# Minibinder substitutions against Cro repressor

This site on Cro repressor presents a binder with a mixed surface, where acidic side chains and exposed backbone lie beside hydrophobic groups on helices and loops. The chemical problem is to cover the nonpolar parts while leaving the polar ones with either a partner or access to water.

Target sequence: MAEKTPPKIKLKAARTNADFSAKEVAEIVGKNYQTILSYEKDSTEIPMSLAIKLAEIYDYPIDFIFLGKTTEYKRFKAS

Starting minibinder, 91 residues: SMKILRRIFKRIARYKYKRLLRFIRRVVKDEKTKKKLEKIAKEFLKEALKEAEKAENIDEYLKIMRKLMRKYLKKMPKDFRKKWEKHYGVQ

Here is the predicted structure of the unmutated complex.
């Protein structure tokens, strides 16, 4: 029997589900803290190599992480 | 600092282990097979924690984790491996 697909979630939700602070993540990937927060607010321009790395750290399938503006996520969830 | 990185590597390992255990419990019905696979998963965790003390950066550790996951999945029945890969994709 097929399992349900994982829910599509924001980058911040993947991080908090895995119990990582933004400062810890910034340290790991060699970015400053504000850069991580900025991508969580608007991930439209996130480098794909970073997005893949974060998905791996958070152990969440990259295809189910929403990459875009928060306003677009709200419309996505409402549909 | 290396203290922070090693703590984070261990958290990555424990989180992956918990997901593997949850999947085993969900899809494996035979109790004998379930116990065998849980033992293999625990061996994965032990090695992943050991490697967490050695790795010097996240890129290195993620590469190690991919290799370890492949290694330990090969010790599991082929039908289980296929279910895992279908649900979570390739490692």
């Amino acid at each position: 029997m097929a399992e349900k697909t994982p829910p599509k979630i924001k980058l911040k939700a993947a991080r908090t589900n895995a119990d990582f602070s933004a400062k810890e993540v910034a340290e790991i990937v060699g970015k400053n803290y504000q850069t991580i927060l900025s991508y969580e607010k608007d991930s439209t321009e996130i480098p794909m190599s970073l997005a893949i790395k974060l998905a791996e750290i958070y152990d969440y399938p990259i295809d189910f992480i929403f990459l875009g503006k928060t306003t677009e996520y709200k419309r996505f969830k409402a549909s | 600092s290396m203290k922070i990185l090693r703590r984070i590597f261990k958290r990555i390992a424990r989180y992956k282990y918990k997901r593997l255990l949850r999947f085993i419990r969900r899809v494996v019905k035979d109790e004998k097979t379930k116990k065998k696979l849980e033992k293999i998963a625990k061996e994965f965790l032990k090695e992943a924690l050991k490697e967490a003390e050695k790795a010097e950066n996240i890129d290195e550790y993620l590469k190690i984790m991919r290799k370890l996951m492949r290694k330990y999945l090969k010790k599991m029945p082929k039908d289980f491996r296929k279910k895992w890969e279908k649900h979570y994709g390739v490692q």

All structures and outcomes here are computed, so every statement about binding is a prediction, not a measurement. Each mutant is made from the best design so far, the incumbent, and compared with it. Substitutions are always in the binder.

Mutant 1. Predicted affinity following H87I turns out higher. In helix 4, His87 only grazes the target's Lys4, whereas Ile87 rests against the target's Pro6. An aliphatic side chain probably suits the nonpolar proline ring better than a polar imidazole does. Elsewhere, binder Tyr15 gains a hydrogen bond to the backbone of target Ala18, while a few other contacts lapse, including the one from binder Ser1 to target Glu27. H87I is carried forward.

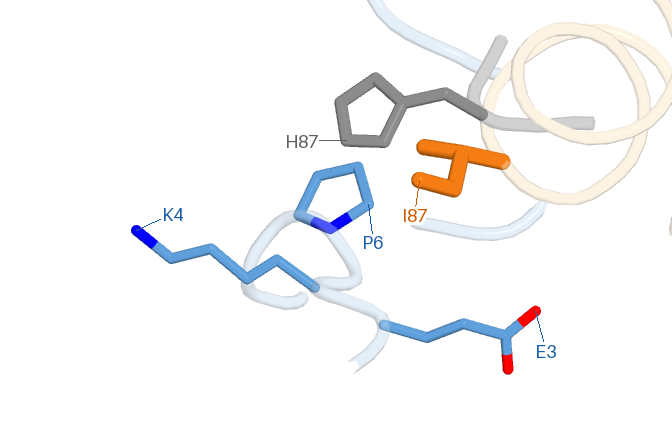
H87I, with the old side chain in gray, the new one in orange, and target residues Glu3, Lys4 and Pro6 in blue. Dashes in these pictures mark polar contacts in a single prediction; only those that persist from model to model count as bonds in the text.

Mutant 2. As a result of I8V, the design gains predicted affinity. This helix 1 position lies against the target's Phe20 and Ile28 with either side chain. The smaller valine may let the helix settle more favorably, since binder Arg7 now forms a salt bridge with target Glu24 and the Ser1 backbone recovers its hydrogen bond to target Glu27. I8V joins H87I in the incumbent.

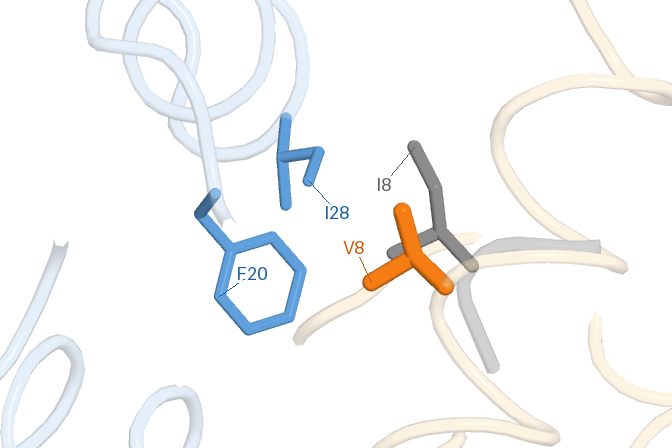
I8V beside target residues Phe20 and Ile28.

Mutant 3. With Y88E, modelled binding goes down sharply. Tyr88 in helix 4 leans on the target's Pro61, but glutamate gives that up and merely brushes the target's Asp59. Neighboring Ile87 also comes away from target Pro6. The likely cost is the loss of aromatic packing, compounded by a negative charge near an acidic residue. Tyr88 stays.

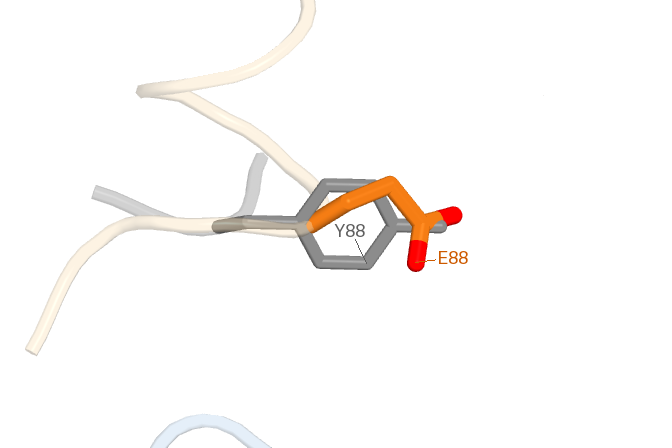
Y88E, with the old binder laid onto the new pose and no target residue near enough to draw.

Mutant 4. R19Q makes predicted binding much weaker. Arg19 in helix 1 lies along the target's Asp59 and forms a salt bridge with it. The glutamine mutant cannot be placed reliably on the target, so its contacts are unknown. A shorter, neutral amide cannot supply the same charge pairing, which plausibly accounts for the drop. The incumbent stands.

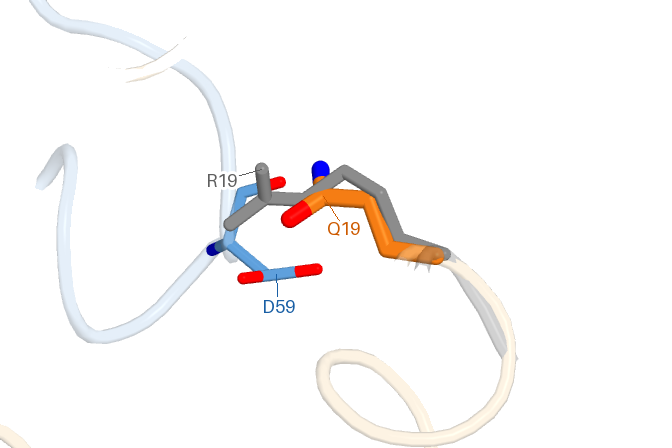
R19Q near target Asp59, with the mutant laid onto the earlier design's pose.

Mutant 5. For I58T, the affinity prediction is a decline from the incumbent. Ile58 in helix 3 nestles against the target's Ile28 and Ile57. Threonine exchanges that packing for a hydrogen bond to the backbone of target Ile28. The polar contact appears to be poor compensation for uncovering hydrophobic surface, and Ile58 is retained.

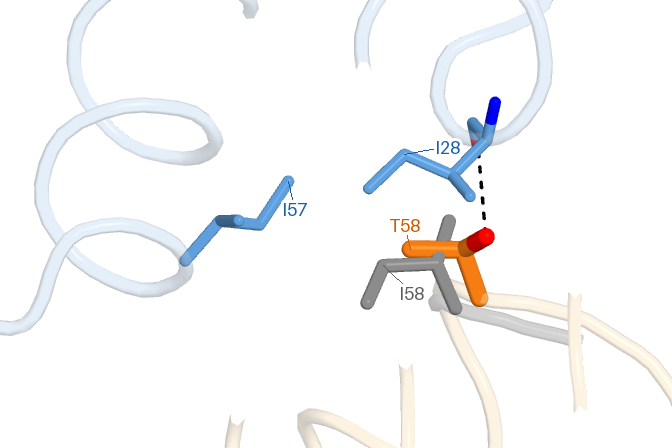
I58T with target residues Ile28 and Ile57.

Mutant 6. Computed affinity following R11K turns out essentially unchanged. Arg11 in helix 1 hydrogen-bonds to the target backbone at Asp19, lies against Phe20 and pairs with Glu24. Lysine preserves the backbone bond and the ring contact, and makes its salt bridge with target Asp19 instead. Either long, positive side chain seems able to serve here. With no advantage to the change, the incumbent keeps Arg11.

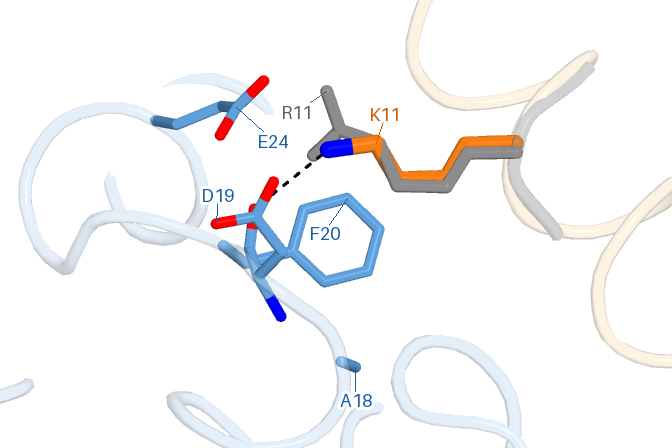
R11K among target residues Ala18, Asp19, Phe20 and Glu24.

Mutant 7. As a result of Q91Y, predicted affinity is neither appreciably gained nor lost. Gln91, at the binder's C-terminus, hydrogen-bonds to the backbone of target Tyr60, while tyrosine finds no lasting partner. The terminal bond may be worth little, or a new one from binder Arg19 to the backbone of target Asp59 may offset its loss. The substitution is not kept.

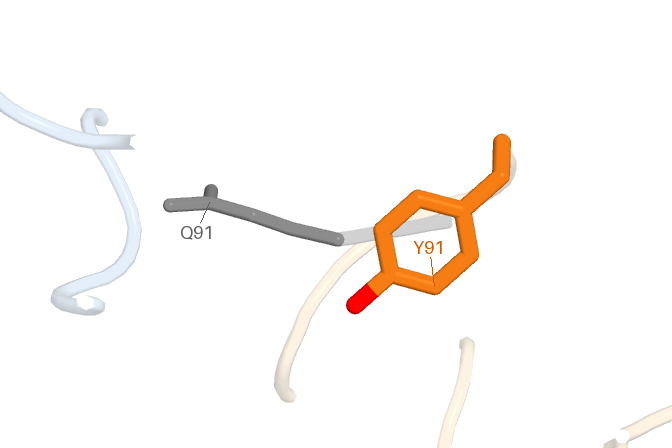
Q91Y, with the old binder superposed on the new pose and no target residue within drawing range.

Mutant 8. With R19K, predicted binding goes down. Lysine retains the packing and salt bridge with target Asp59 and even adds a hydrogen bond to its backbone, so the local contacts do not explain the decline. Farther off, binder Tyr15 loses its bond to target Ala18, and binder Ile87 leaves target Pro6. Taken with R19Q, this suggests that charge does part of the job and arginine's reach or shape does the rest. Arg19 remains.

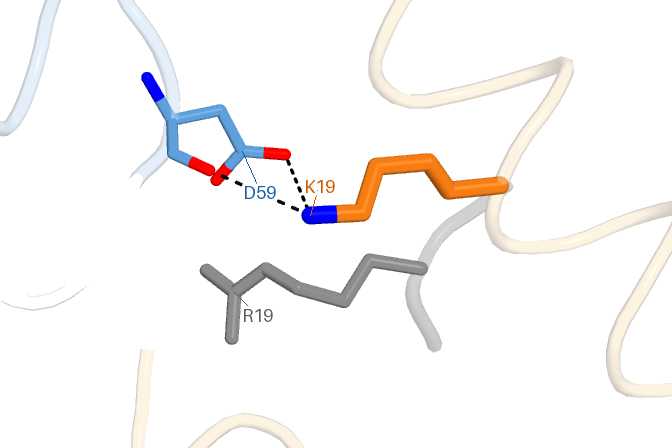
R19K next to target Asp59.

Mutant 9. S1N makes no real difference to modelled binding. The binder's first residue hydrogen-bonds to target Glu27 through its backbone, and as asparagine it only skims that glutamate. Chain ends are often mobile, which may be why this bond counts for little. The incumbent keeps Ser1.

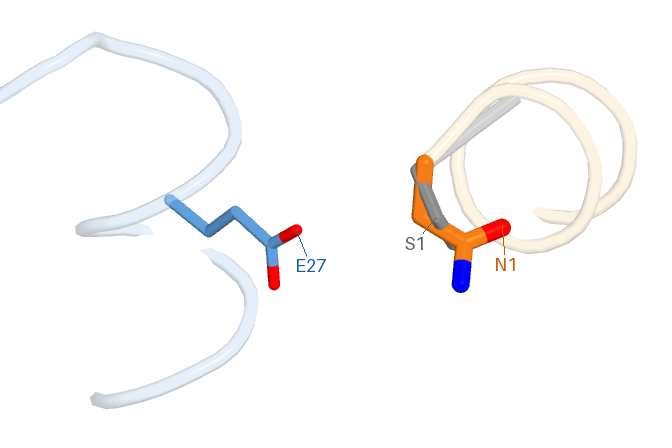
S1N next to target Glu27.

Mutant 10. For R26Q, the affinity prediction shows no clear departure from the incumbent. Arginine and glutamine alike make only glancing contact with target Lys4 from this part of helix 1, so there seems little to lose. The salt bridge from binder Arg7 to target Glu24 also disappears without evident cost. R26Q is not carried forward.

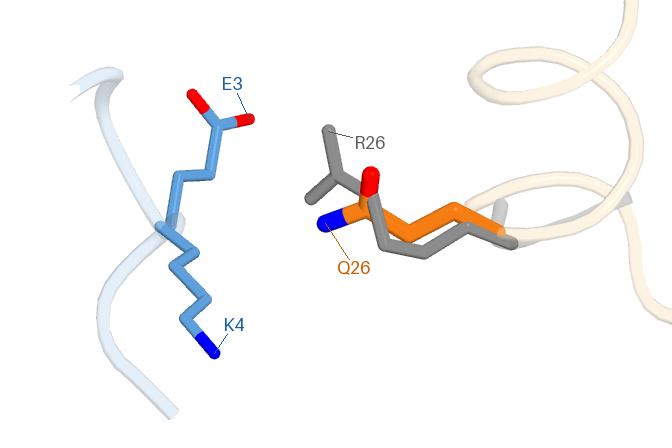
R26Q with target residues Glu3 and Lys4.

Mutant 11. Predicted affinity following K16R turns out lower. Lys16 in helix 1 forms a salt bridge with target Asp59. Arginine keeps it, packs against the same residue and adds a hydrogen bond to the backbone of target Glu56, while binder Leu62 shifts from target Lys53 to Ile57. These contacts offer no clear reason for the decline, and they show that added contacts need not improve a design. Lys16 stays.

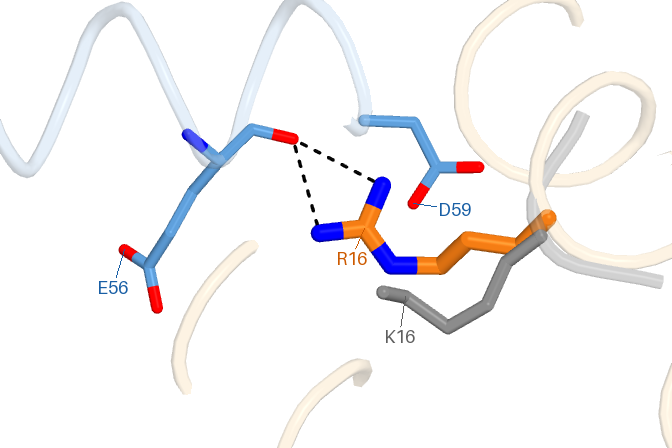
K16R with target residues Glu56 and Asp59.

Mutant 12. As a result of I58F, a great deal of predicted affinity is lost. Isoleucine fits against the target's Ile28 and Ile57, but with phenylalanine no dependable bound arrangement emerges. The rigid ring may be too bulky for the space. Since threonine also falls short, the position seems to need both nonpolar character and moderate size. The incumbent is unchanged.

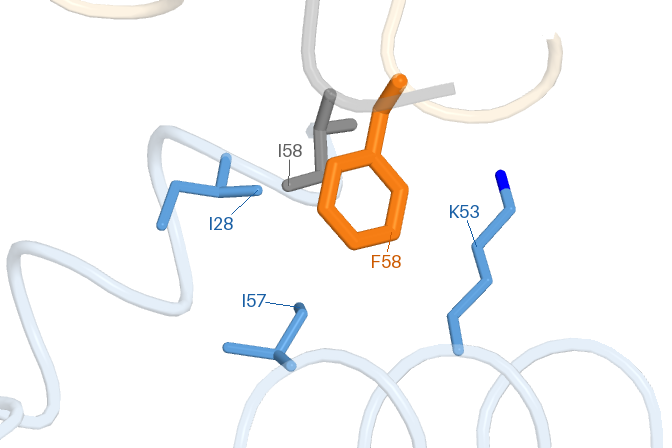
I58F with target residues Ile28, Lys53 and Ile57.

Mutant 13. With I87F, computed binding goes down. In the incumbent, Ile87 sits snugly against the target's Glu3 and Pro6, whereas phenylalanine only just reaches Lys4 and Pro6. Histidine and phenylalanine both rank below isoleucine, which suggests that a compact, branched side chain fits this loop better than a flat ring. Ile87 is retained.

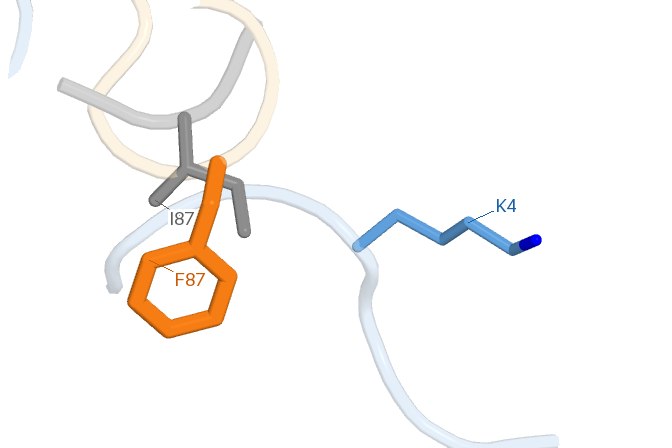
I87F near target Lys4, with the old binder laid onto the new pose.

Mutant 14. L62P makes predicted binding far weaker. Leu62 in helix 3 lies against the target's Lys53 and Glu56, and the proline mutant's position on the target is too uncertain to describe. Proline lacks the backbone amide hydrogen that a helix relies on, so it probably distorts helix 3 as well as removing leucine's packing surface. Leu62 stays.

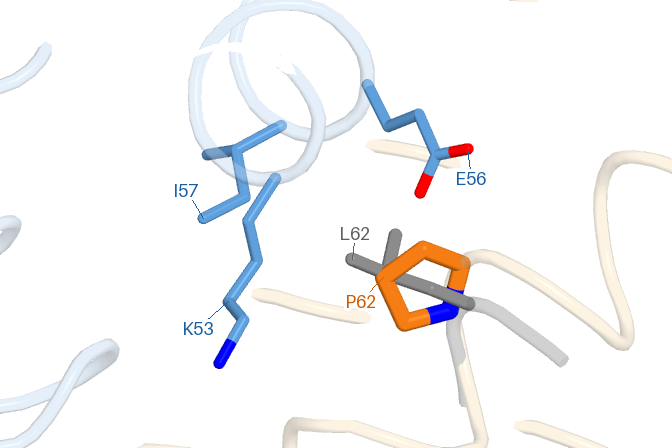
L62P with target residues Lys53, Glu56 and Ile57.

Mutant 15. For K83Y, the affinity prediction is about level with the incumbent. Lys83 in helix 4 hardly meets target Glu3, while tyrosine lies against the target's Met1 and Glu3 and hydrogen-bonds to the Glu3 backbone. Meanwhile, binder Ile87 moves from target Pro6 to Thr5, and binder Tyr88 trades its packing against target Pro61 for a hydrogen bond to Glu3. Gains and losses appear to cancel, and the substitution is not adopted.

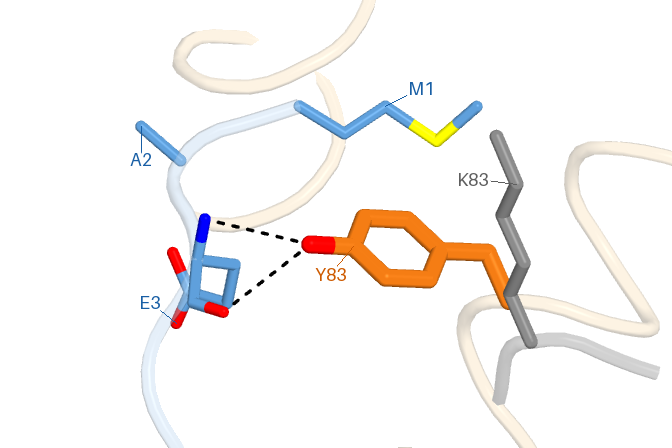
K83Y with target residues Met1, Ala2 and Glu3.

Mutant 16. Modelled affinity following R11I turns out much lower. Isoleucine still touches the target's Phe20, but arginine's hydrogen bond to the Asp19 backbone and its salt bridge with Glu24 are gone. Given that lysine is tolerated, the position seems to require a charged, hydrogen-bonding tip in addition to a nonpolar stem. The incumbent keeps Arg11.

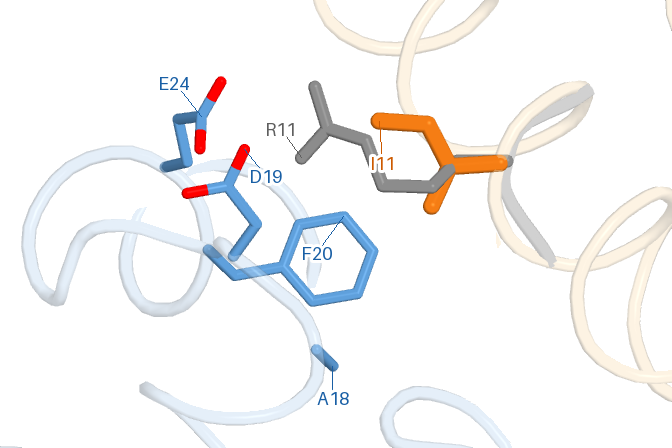
R11I among target residues Ala18, Asp19, Phe20 and Glu24.

Mutant 17. As a result of R11Y, predicted affinity suffers a large loss. Arginine engages the target's Asp19, Phe20 and Glu24, but the tyrosine mutant gives no trustworthy complex to compare. Although tyrosine can donate a hydrogen bond, it is neutral and stiff, so the result fits the inferred need for a flexible cation. Arg11 again remains.

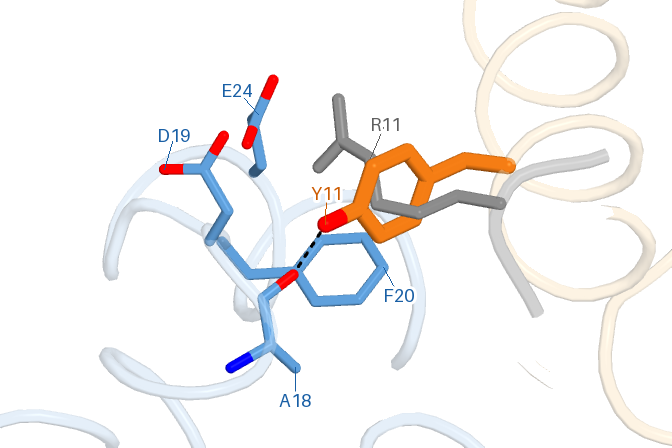
R11Y among target residues Ala18, Asp19, Phe20 and Glu24.

Mutant 18. With Y15N, predicted binding goes up markedly. Tyr15 in helix 1 packs against target Ala18 and hydrogen-bonds to its backbone, and asparagine keeps only the hydrogen bond. Binder Arg11 now also packs against target Asp19, and binder Leu62 moves from target Lys53 to Ile57. Removing the bulky ring may let helix 1 seat better against the target's loop, though the contacts alone do not explain so large a gain. Y15N enters the incumbent.

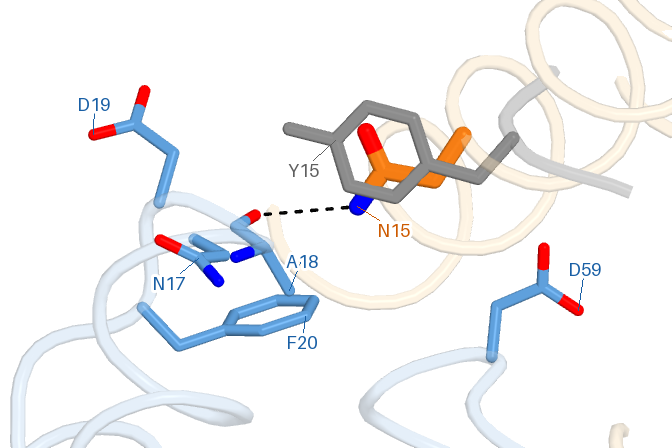
Y15N with target residues Asn17, Ala18, Asp19, Phe20 and Asp59.

Mutant 19. L62P, now on the incumbent carrying Asn15, makes computed binding much weaker. Here Leu62 covers the target's Glu56 and Ile57, while proline reaches only Glu56. Binder Arg19 gains a hydrogen bond to the backbone of target Asp59, and binder Arg26 a salt bridge with target Glu3, but these do not make up the difference. Lost packing and a disturbed helix remain the likely causes in both backgrounds. Leu62 is retained.

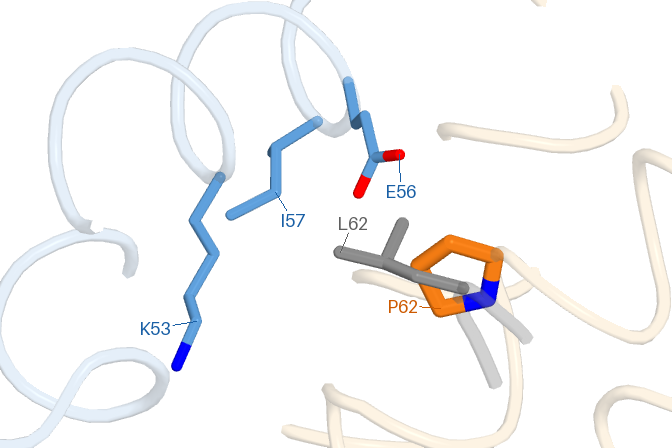
L62P in the Asn15 background, with target residues Lys53, Glu56 and Ile57.

The best design of the series is mutant 18, which carries I8V/Y15N/H87I. It ranks far above the starting design in predicted binding, and its interface is modelled with confidence.

Final sequence: SMKILRRVFKRIARNKYKRLLRFIRRVVKDEKTKKKLEKIAKEFLKEALKEAEKAENIDEYLKIMRKLMRKYLKKMPKDFRKKWEKIYGVQ

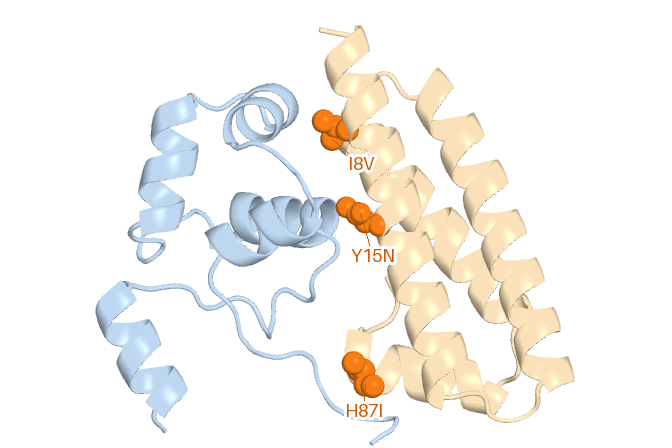
The whole final complex, with the target in pale blue, the binder in pale orange and the I8V/Y15N/H87I side chains as orange spheres.

Against this target, the predictions favor moderately sized aliphatic side chains over the hydrophobic patch formed by Phe20, Ile28 and Ile57. The binder covers it with Leu5, Val8 and Ile12 from helix 1, and with Ile58 and Leu62 from helix 3. Valine is preferred to isoleucine at position 8, and isoleucine to both threonine and phenylalanine at position 58. In helix 4, the preference is for isoleucine at position 87, against target Pro6, and for tyrosine over glutamate at position 88.

Around that patch, the predictions favor positive side chains facing the target's acids. Binder position 11 takes arginine or lysine near target Asp19 and Glu24, while target Asp59 is best served by binder Lys16 and Arg19, where even swapping one cation for the other is unfavorable. At position 15, a small asparagine bonded to the backbone of target Ala18 does far better than tyrosine. The final model also has salt bridges from binder Arg66 to target Glu56 and from binder Asp59 to target Lys53, but these positions, like Leu5 and Ile12, are untested.

The substitutions tried at binder positions 1, 26, 83 and 91 make little predicted difference. What the predictions most strongly advise against is removing the positive charge at position 11 or 19, placing a bulky ring at position 58, putting an acid at position 88, or interrupting helix 3 with proline at position 62.